Side-chain swaps in a minibinder against an Arabidopsis AIG1-type G domain

The target is the AIG1-type G domain of immune-associated nucleotide-binding protein 8 from Arabidopsis thaliana.

Target sequence: HPVENIVLVGRTGNGKSATGNSIVRSKVFKSKTKSSGVTMECHAVKAVTPEGPILNVIDTPGLFDLSVSAEFIGKEIVKCLTLADGGLHAVLLVLSVRTRISQEEEMVLSTLQVLFGSKIVDYLIVVFTGGDVLEDDGMTLEDYLGDNMPDFLKRVLILCGQRMILFDNKTKDDEKKTKQVHELLKLIDLVRKQNNNIPYTDEMYHMIK

Starting minibinder: MSEKLKELLAAENPVDVLKEKTIEEAKEFLEEIADLPKNEGDKMTKDEYAHMARVRPAVALELYLKENR

Structure prediction before any mutation:
């Protein structure tokens, strides 16, 4: 009966909290991080999946926001690692099809590699939000990527073994909601198998314990 | 930008460099980092912005760890 620690990372506005809510099938990460300035703390919610493990979903608001004090960021990184007891089973890099991929997205991945080591990419899954936009435009994720593949994204997808998925966080269709979580669970299982059932632990993680 | 900060930004492994710094030096890095983006805003190069954003969380984490050991 394993618990799997899943960390969501990404720039504000890319749909990170909405993705967390779609995974847990509940509106738990929708606290007021957006308009009222607001909850910046790392937050974890456990979700029982119908097909598999208990997911410990960890949202990481504010870690990459230059307007947040450095003292708060240092404390919150330690809190996130503490919430991920036993190591990281996957890291979900959340990108949006609604916005152009910028140097801020490069910063998120680069920061993760500096903090946790370069092998963190072996646990990385890229989640694209905005599936509703692509559907309305009659586009597949492959169609989108064919026109929107900057060098950074190309390198990320190579490093993570093309582990990527499209999420529609706006859908009201229960079957679609279930299906996209099921597909994510397959990718998490692939990460686990590719890493010999060993969750990601790093020297810095051990220093905190 | 100070020479010490330039050296940190150029390091292959900034976390290893930061482990050798004092609490006071880490605080100085954070103060310098905080002032540069606000004063340089739209005028920073992509590389400078990326370097600043890349290492700030690492300096903050290392300072927190040093202060709570």
């Amino acid at each position: 009966h394993p618990v799997e620690n899943i960390v969501l990372v990404g720039r504000t506005g890319n749909g990170k909290s909405a993705t967390g809510n779609s995974i847990v099938r509940s509106k738990v990460f929708k606290s007021k991080t957006k308009s009222s300035g607001v909850t910046m703390e790392c937050h974890a919610v456990k979700a029982v999946t119908p097909e598999g493990p208990i997911l410990n979903v960890i949202d990481t608001p504010g870690l990459f926001d230059l307007s947040v004090s450095a003292e708060f960021i240092g404390k919150e990184i330690v809190k996130c690692l503490t919430l991920a007891d036993g190591g990281l089973h996957a890291v979900l890099l959340v990108l949006s099809v609604r916005t152009r991929i910028s140097q801020e997205e490069e910063m998120v991945l680069s920061t993760l590699q500096v903090l946790f080591g370069s092998k963190i990419v072996d646990y990385l899954i890229v989640v694209f939000t905005g599936g509703d936009v692509l559907e309305d435009d009659g586009m597949t994720l492959e169609d989108y990527l064919g026109d929107n593949m900057p060098d950074f994204l190309k390198r990320v997808l190579i490093l993570c073994g093309q582990r990527m998925i499209l999420f529609d966080n706006k859908t009201k269709d229960d079957e679609k909601k279930t299906k996209q979580v099921h597909e994510l669970l397959k990718l998490i299982d692939l990460v686990r198998k590719q890493n010999n059932n060993i969750p990601y632990t790093d020297e810095m993680y051990h220093m905190i314990k | 930008m100070s020479e010490k900060l330039k050296e940190l930004l150029a390091a292959e492994n900034p976390v290893d460099v930061l482990k050798e710094k004092t609490i006071e030096e880490a605080k100085e890095f954070l103060e310098e980092i905080a002032d540069l983006p606000k004063n340089e805003g739209d005028k920073m190069t992509k590389d400078e912005y990326a370097h600043m954003a890349r290492v700030r969380p690492a300096v903050a984490l290392e300072l927190y760890l040093k202060e709570n050991r």

The structures here are computed rather than measured, so every effect on binding is a prediction.

Trial 1 makes two swaps, R56Y and L61V, in helix 4 of the starting design, our initial reference. Binder Arg56 hydrogen-bonds to the backbone of target Val68 and rests on Ala70, while binder Leu61 meets target Ile77 and Met204. The pair is predicted to diminish binding and is set aside. The variant has no reliable modeled placement, and the effects of the two swaps cannot be separated.

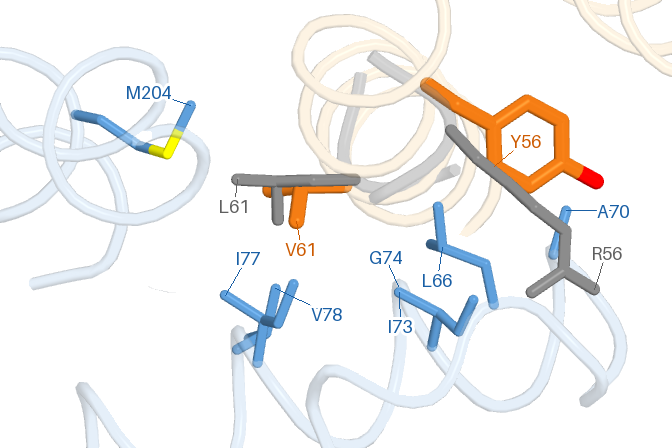
R56Y and L61V near target Leu66, Ala70, Ile77 and Met204, with old side chains in gray, new ones in orange and target residues in blue. Only one of the repeated predictions is pictured each time, with dashes for its possible hydrogen bonds; a bond that most other predictions lack is treated as absent in the text.

Trial 2 tests R56D alone, replacing the same arginine beside target Val68 and Ala70. This variant is predicted to bind far worse, and the reference stands. Its position on the target is uncertain, but aspartate is short and cannot donate arginine's hydrogen bond, and it probably offers little nonpolar packing in return.

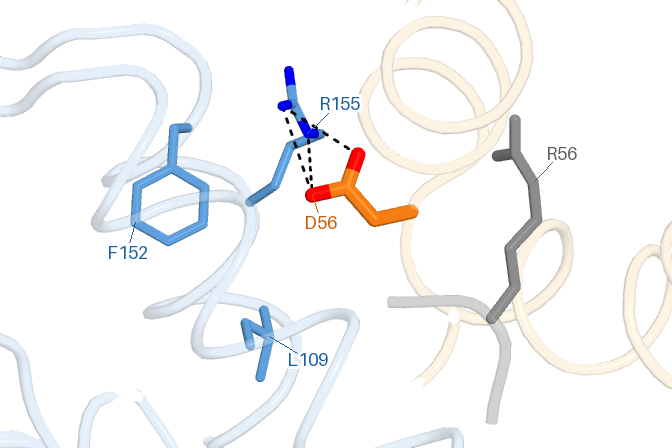
R56D with target Leu109, Phe152 and Arg155, the old binder superimposed on the new pose.

Trial 3 combines R54N and Y64Q. Binder Arg54 lies against target Ser110 and Val114, and binder Tyr64 covers target Gly74, Lys75 and Val78. The combination is predicted to bind worse and is dropped. No dependable complex emerges. Losing an aromatic ring that can lie over a helical glycine may be costly, though either swap could be responsible.

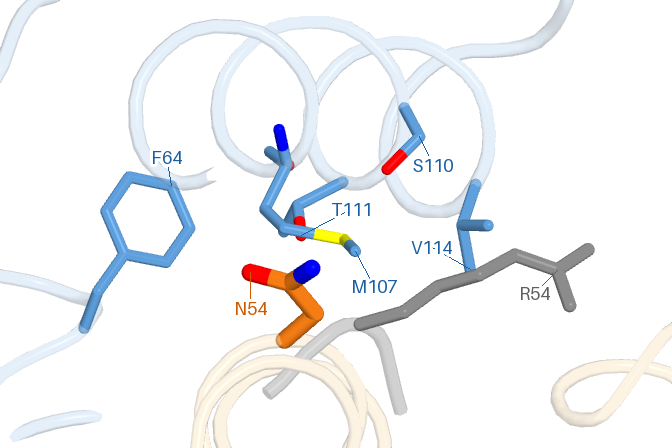
R54N beside target Met107, Ser110, Thr111 and Val114.

Trial 4 joins R54A to R56Y and L61V. In the reference, binder Arg54 touches target Ser110 and Val114, Arg56 touches target Val68 and Ala70, and Leu61 touches target Ile77 and Met204. Together the swaps are predicted to boost binding, and this design becomes the reference.

Ala54 sits against target Ser110, Thr111 and Val114. Tyr56 trades the hydrogen bond for packing with target Leu66, Ala70 and Ile73, and Val61 keeps leucine's partners. Elsewhere, binder Lys46 gains a backbone hydrogen bond with target Gln103, and binder Leu65 reaches target Met207. Only R54A separates this design from trial 1, so it earns the credit in this background. A small side chain may let helix 4 settle more snugly against the target.

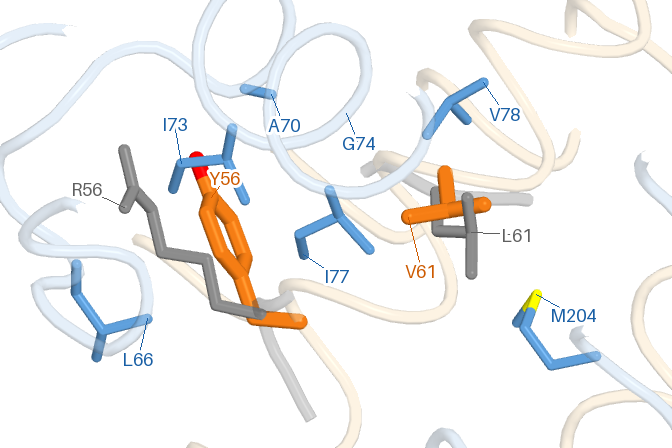
R56Y and L61V among target Leu66, Ala70, Ile73, Ile77 and Met204.

Trial 5 introduces Y56L and V61Y, changing the binder tyrosine on target Leu66, Ala70 and Ile73 and the binder valine on target Ile77 and Met204. These swaps are predicted to diminish binding greatly, and neither is kept. The new contacts cannot be read with confidence. Tyrosine may be too bulky at 61, or leucine may cover less surface at 56.

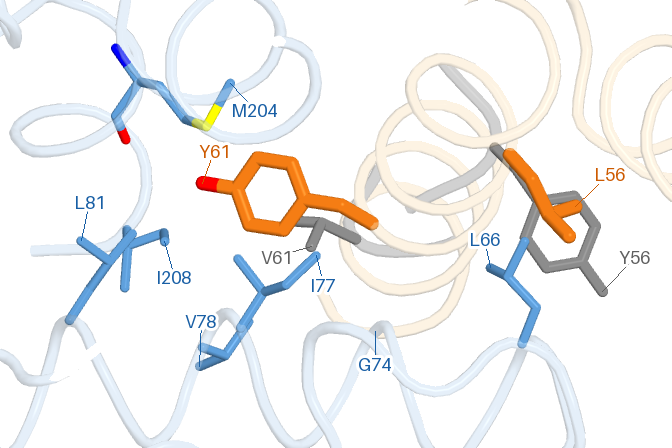
Y56L and V61Y with target Leu66, Ile77, Val78, Leu81 and Met204.

Trial 6 makes R69Q at the binder's C-terminus, where Arg69 only grazes target Met207. Predicted binding is essentially unchanged, so the reference keeps arginine. Gln69 also just brushes Met207, which suggests that the position is too peripheral to matter much. Contacts shift elsewhere, with binder Val15 gaining target Val114 and Tyr205 and binder Val61 losing target Met204, but without apparent net effect.

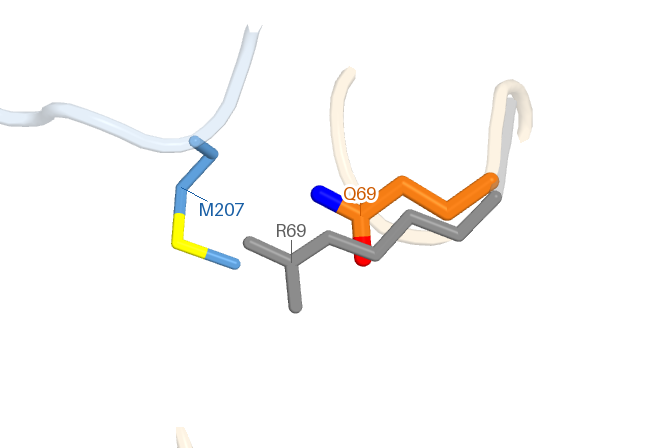
R69Q next to target Met207.

Trial 7 turns to A50I in helix 4, where binder Ala50 scarcely reaches target Gln103, Glu106's neighbor Met107, and Ser110. The design is predicted to bind far better and becomes the reference. Ile50 nestles against target Gln103, Glu106 and Met107, although binder Lys46 loses its backbone hydrogen bond with Gln103. The larger, branched side chain probably fills space that alanine leaves empty. Methionine is a natural partner for it, and even glutamine and glutamate offer nonpolar carbon stems.

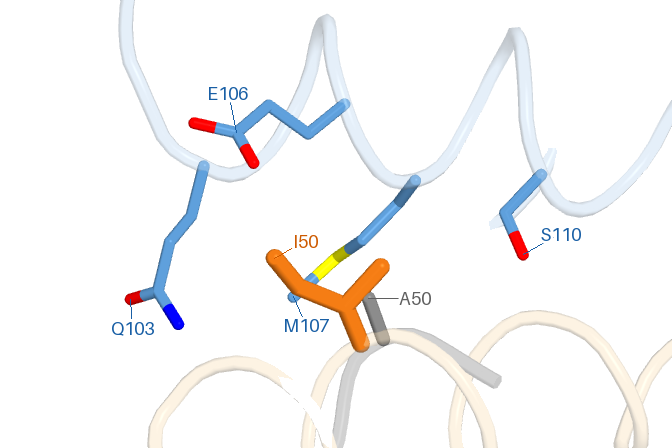
A50I facing target Gln103, Glu106, Met107 and Ser110.

Trial 8 applies R69Q to this new reference, in which binder Arg69 has no lasting contact with the target. The swap is predicted to leave binding about the same and is not adopted. Gln69 finds no steady partner either, as might be expected at the end of a chain. Binder Tyr56 loses contact with target Ala70 at no evident cost.

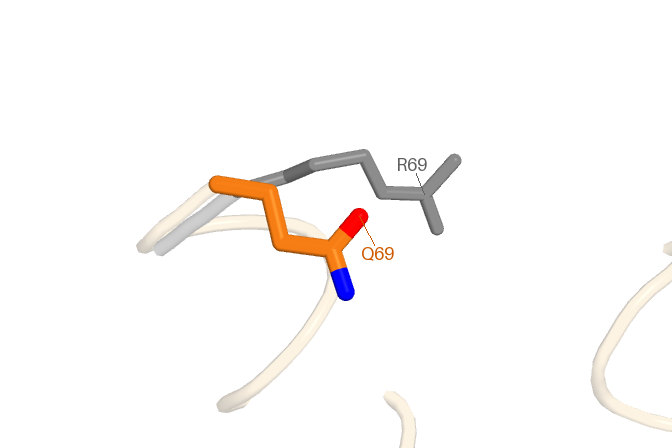
R69Q, with no target residue near enough to be drawn.

Trial 9 brings together K19F, I50N and V61N. Binder Lys19, in helix 2, forms a salt bridge with target Glu203 and leans on Met207. Binder Ile50 meets target Gln103, Glu106 and Met107, and binder Val61 meets target Ile77 and Met204. The set is predicted to diminish binding sharply and is discarded. There is no trustworthy pose to inspect, but removing a salt bridge and making two hydrophobic contact residues polar could each contribute.

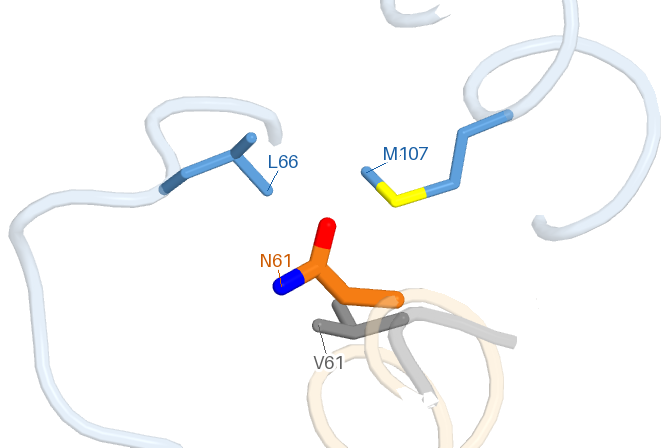
V61N with target Leu66 and Met107, the old binder overlaid on the new pose.

Trial 10 tests V15F, I50M and Y64S. Binder Val15 touches target Met204, Ile50 occupies the patch around target Met107, and Tyr64 spans target Gly74, Lys75 and Val78. The result is predicted to bind much worse, leaving the reference in place. Phe15 adds target Leu115 and Met50 retains isoleucine's partners, whereas Ser64 reaches only target Gly74. The lost tyrosine packing is a plausible cause, although this trial does not isolate it.

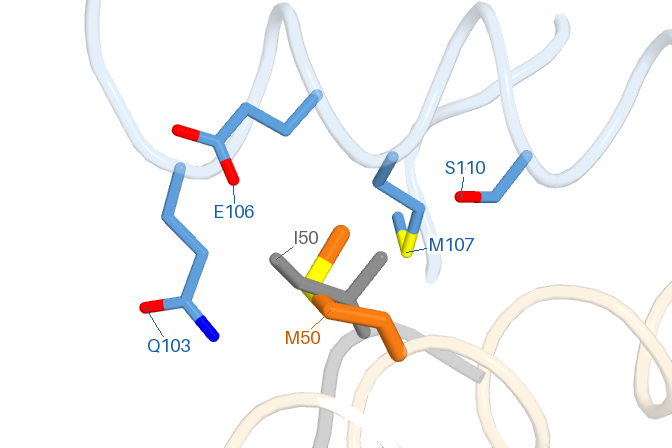
I50M beside target Gln103, Glu106, Met107 and Ser110.

Trial 11 makes the single swap I50R, again at the binder residue facing target Gln103, Glu106 and Met107. Arginine is predicted to diminish binding, so isoleucine stays. Arg50 lies along target Glu106, Met107 and Ser110 and forms a salt bridge with Glu106. Meanwhile, binder Lys46 loses its own bridge to that glutamate and regains the backbone hydrogen bond with target Gln103. One charge pair seems merely to replace another, while a flexible chain probably fills the site less well than a compact hydrophobic one.

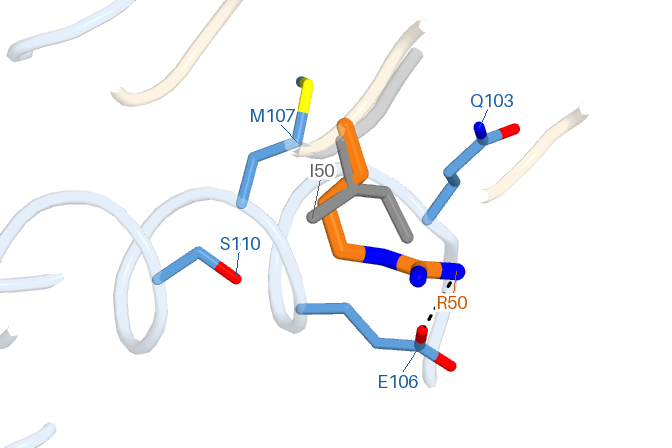
I50R among target Gln103, Glu106, Met107 and Ser110.

Trial 12 alters helix 4 with Y49F, A60Y and V61K. Binder Tyr49 lightly brushes target Gln103, Ala60 rests on target Ala70, and Val61 contacts target Ile77 and Met204. This design is predicted to bind far worse and is not carried forward. Its docking is too uncertain to show why. A large ring at 60 could crowd the interface, and a charge at 61 would poorly match its nonpolar neighbors.

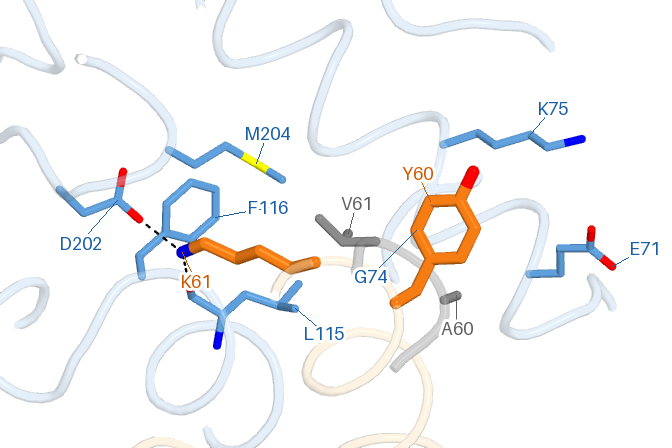
A60Y and V61K with target Glu71, Gly74, Lys75, Leu115 and Met204.

Trial 13 pairs V15F in helix 2 with P37I in helix 3. Binder Val15 touches target Met204, while binder Pro37 has no consistent target partner. The pair is predicted to boost binding, and both swaps enter the reference.

Phe15 contacts target Leu115 as well as Met204, and Ile37 reaches target Phe64. Binder Tyr56 and Pro57 pick up target Phe64 and Leu63, respectively. The broader hydrophobic contact presumably outweighs a new approach between like charges on binder Glu67 and target Glu71. Neither swap can be credited alone, but the result suggests that V15F is not the main problem in trial 10.

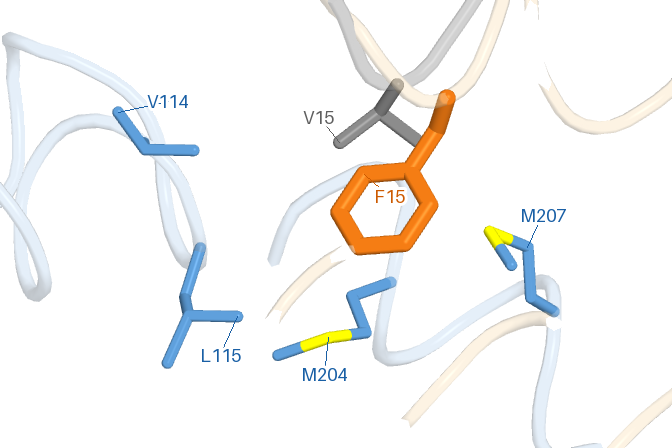
V15F near target Val114, Leu115, Met204 and Met207.

Trial 14 examines K46Y in helix 4, where binder Lys46 lies against target Gln103 and forms a salt bridge with Glu106. The variant is predicted to bind about as well as the reference, which retains lysine. Tyr46 touches both target residues and hydrogen-bonds to Glu106, while the binder's contacts with target Leu63 and Phe64 slip away. The gains and losses may roughly cancel.

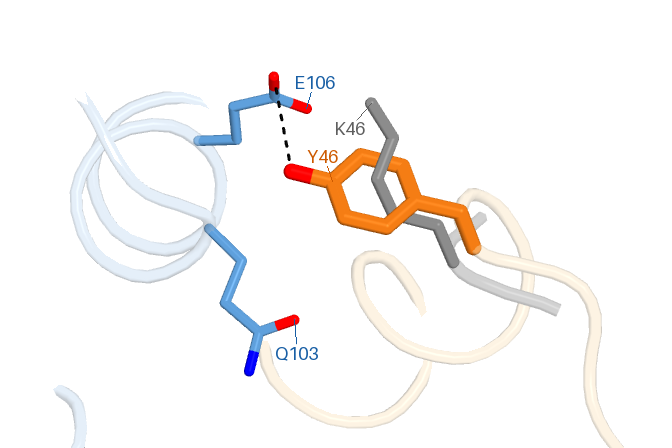
K46Y beside target Gln103 and Glu106.

Trial 15 makes P57A, replacing a binder proline in helix 4 that touches target Leu63 and Thr111. This swap is predicted to diminish binding severely, so proline remains. Ala57 makes only glancing contact with target Thr111 and Leu115. Despite some new packing nearby, binder Tyr49 and Ile50 lose target Met107, binder Ile37 loses target Phe64, and binder Asp47 nears the like-charged target Glu106. Alanine usually suits a helix better, but here proline may supply both packing and a helix shape that positions other residues.

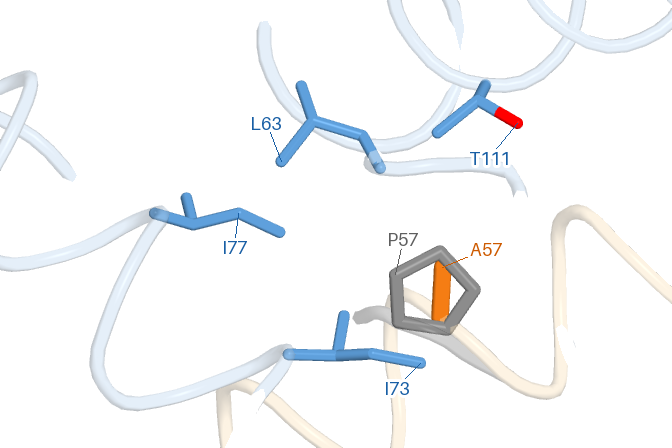
P57A with target Leu63, Ile73, Ile77 and Thr111.

Trial 16 tests P14V in helix 2, where binder Pro14 rests on target Val114. The design is predicted to bind slightly better and becomes the reference. Val14 keeps the same partner, so its contacts do not explain the small gain. Binder Glu67 is no longer close to target Glu71, which may ease repulsion, though binder Tyr56 also loses target Phe64.

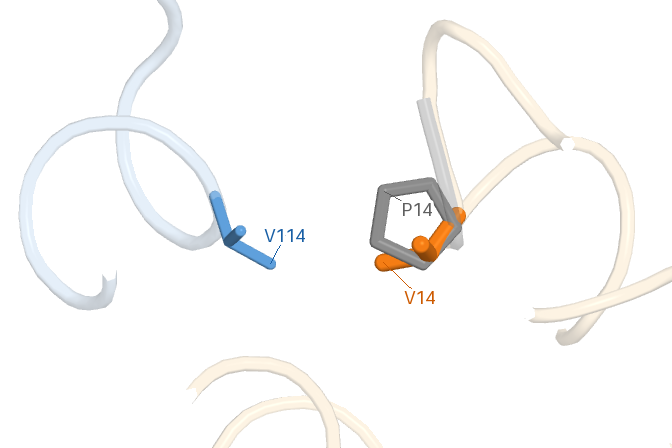
P14V against target Val114.

The best design overall carries P14V, V15F, P37I, A50I, R54A, R56Y and L61V, and it is predicted to bind far better than the start.

Final minibinder: MSEKLKELLAAENVFDVLKEKTIEEAKEFLEEIADLIKNEGDKMTKDEYIHMAAVYPAVAVELYLKENR

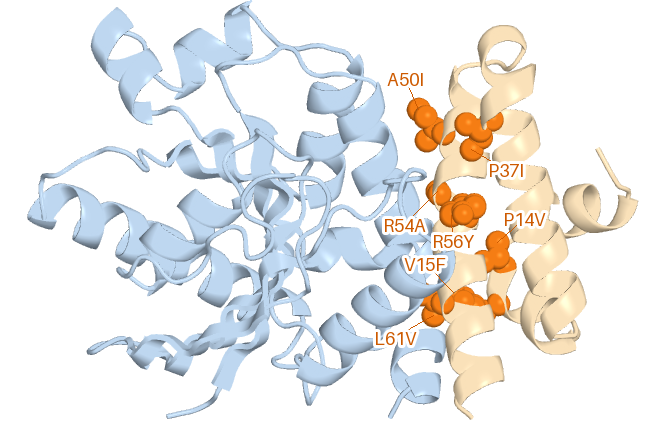
The whole final complex, with the target in pale blue, the binder in pale orange and side chains that differ from the start as orange spheres.

For this target, the predictions favor a largely hydrophobic interface carried by binder helix 4, with each side chain sized to its site. They favor isoleucine at 50 against target Gln103, Glu106 and Met107, a small alanine at 54 against target Ser110, Thr111 and Val114, and proline at 57 beside target Thr111. These choices have the most direct support, although alanine at 54 is tested only alongside binder Tyr56 and Val61.

Grouped swaps suggest, less firmly, tyrosine at 56 over target Leu66 and Ala70, a small residue at 60 against target Ala70 and Ile73, an aliphatic one at 61 by target Ile77 and Met204, and an aromatic ring at 64 across target Gly74, Lys75 and Val78. Binder Leu65, never varied, extends this face to target Met207 and Ile208. Outside helix 4, the predictions favor the hydrophobic binder pair Phe15 and Ile37, which in the final model reach target Leu115, Met204 and Met207 and target Leu66, respectively. Valine at 14 has a slight edge, while tyrosine at 46 and glutamine at 69 make little difference.

The predictions argue against aspartate at binder position 56, arginine in place of Ile50 and alanine in place of Pro57. More tentatively, they also disfavor bulk at 60, bulky, polar or charged residues at 61, and giving up the ring at 64.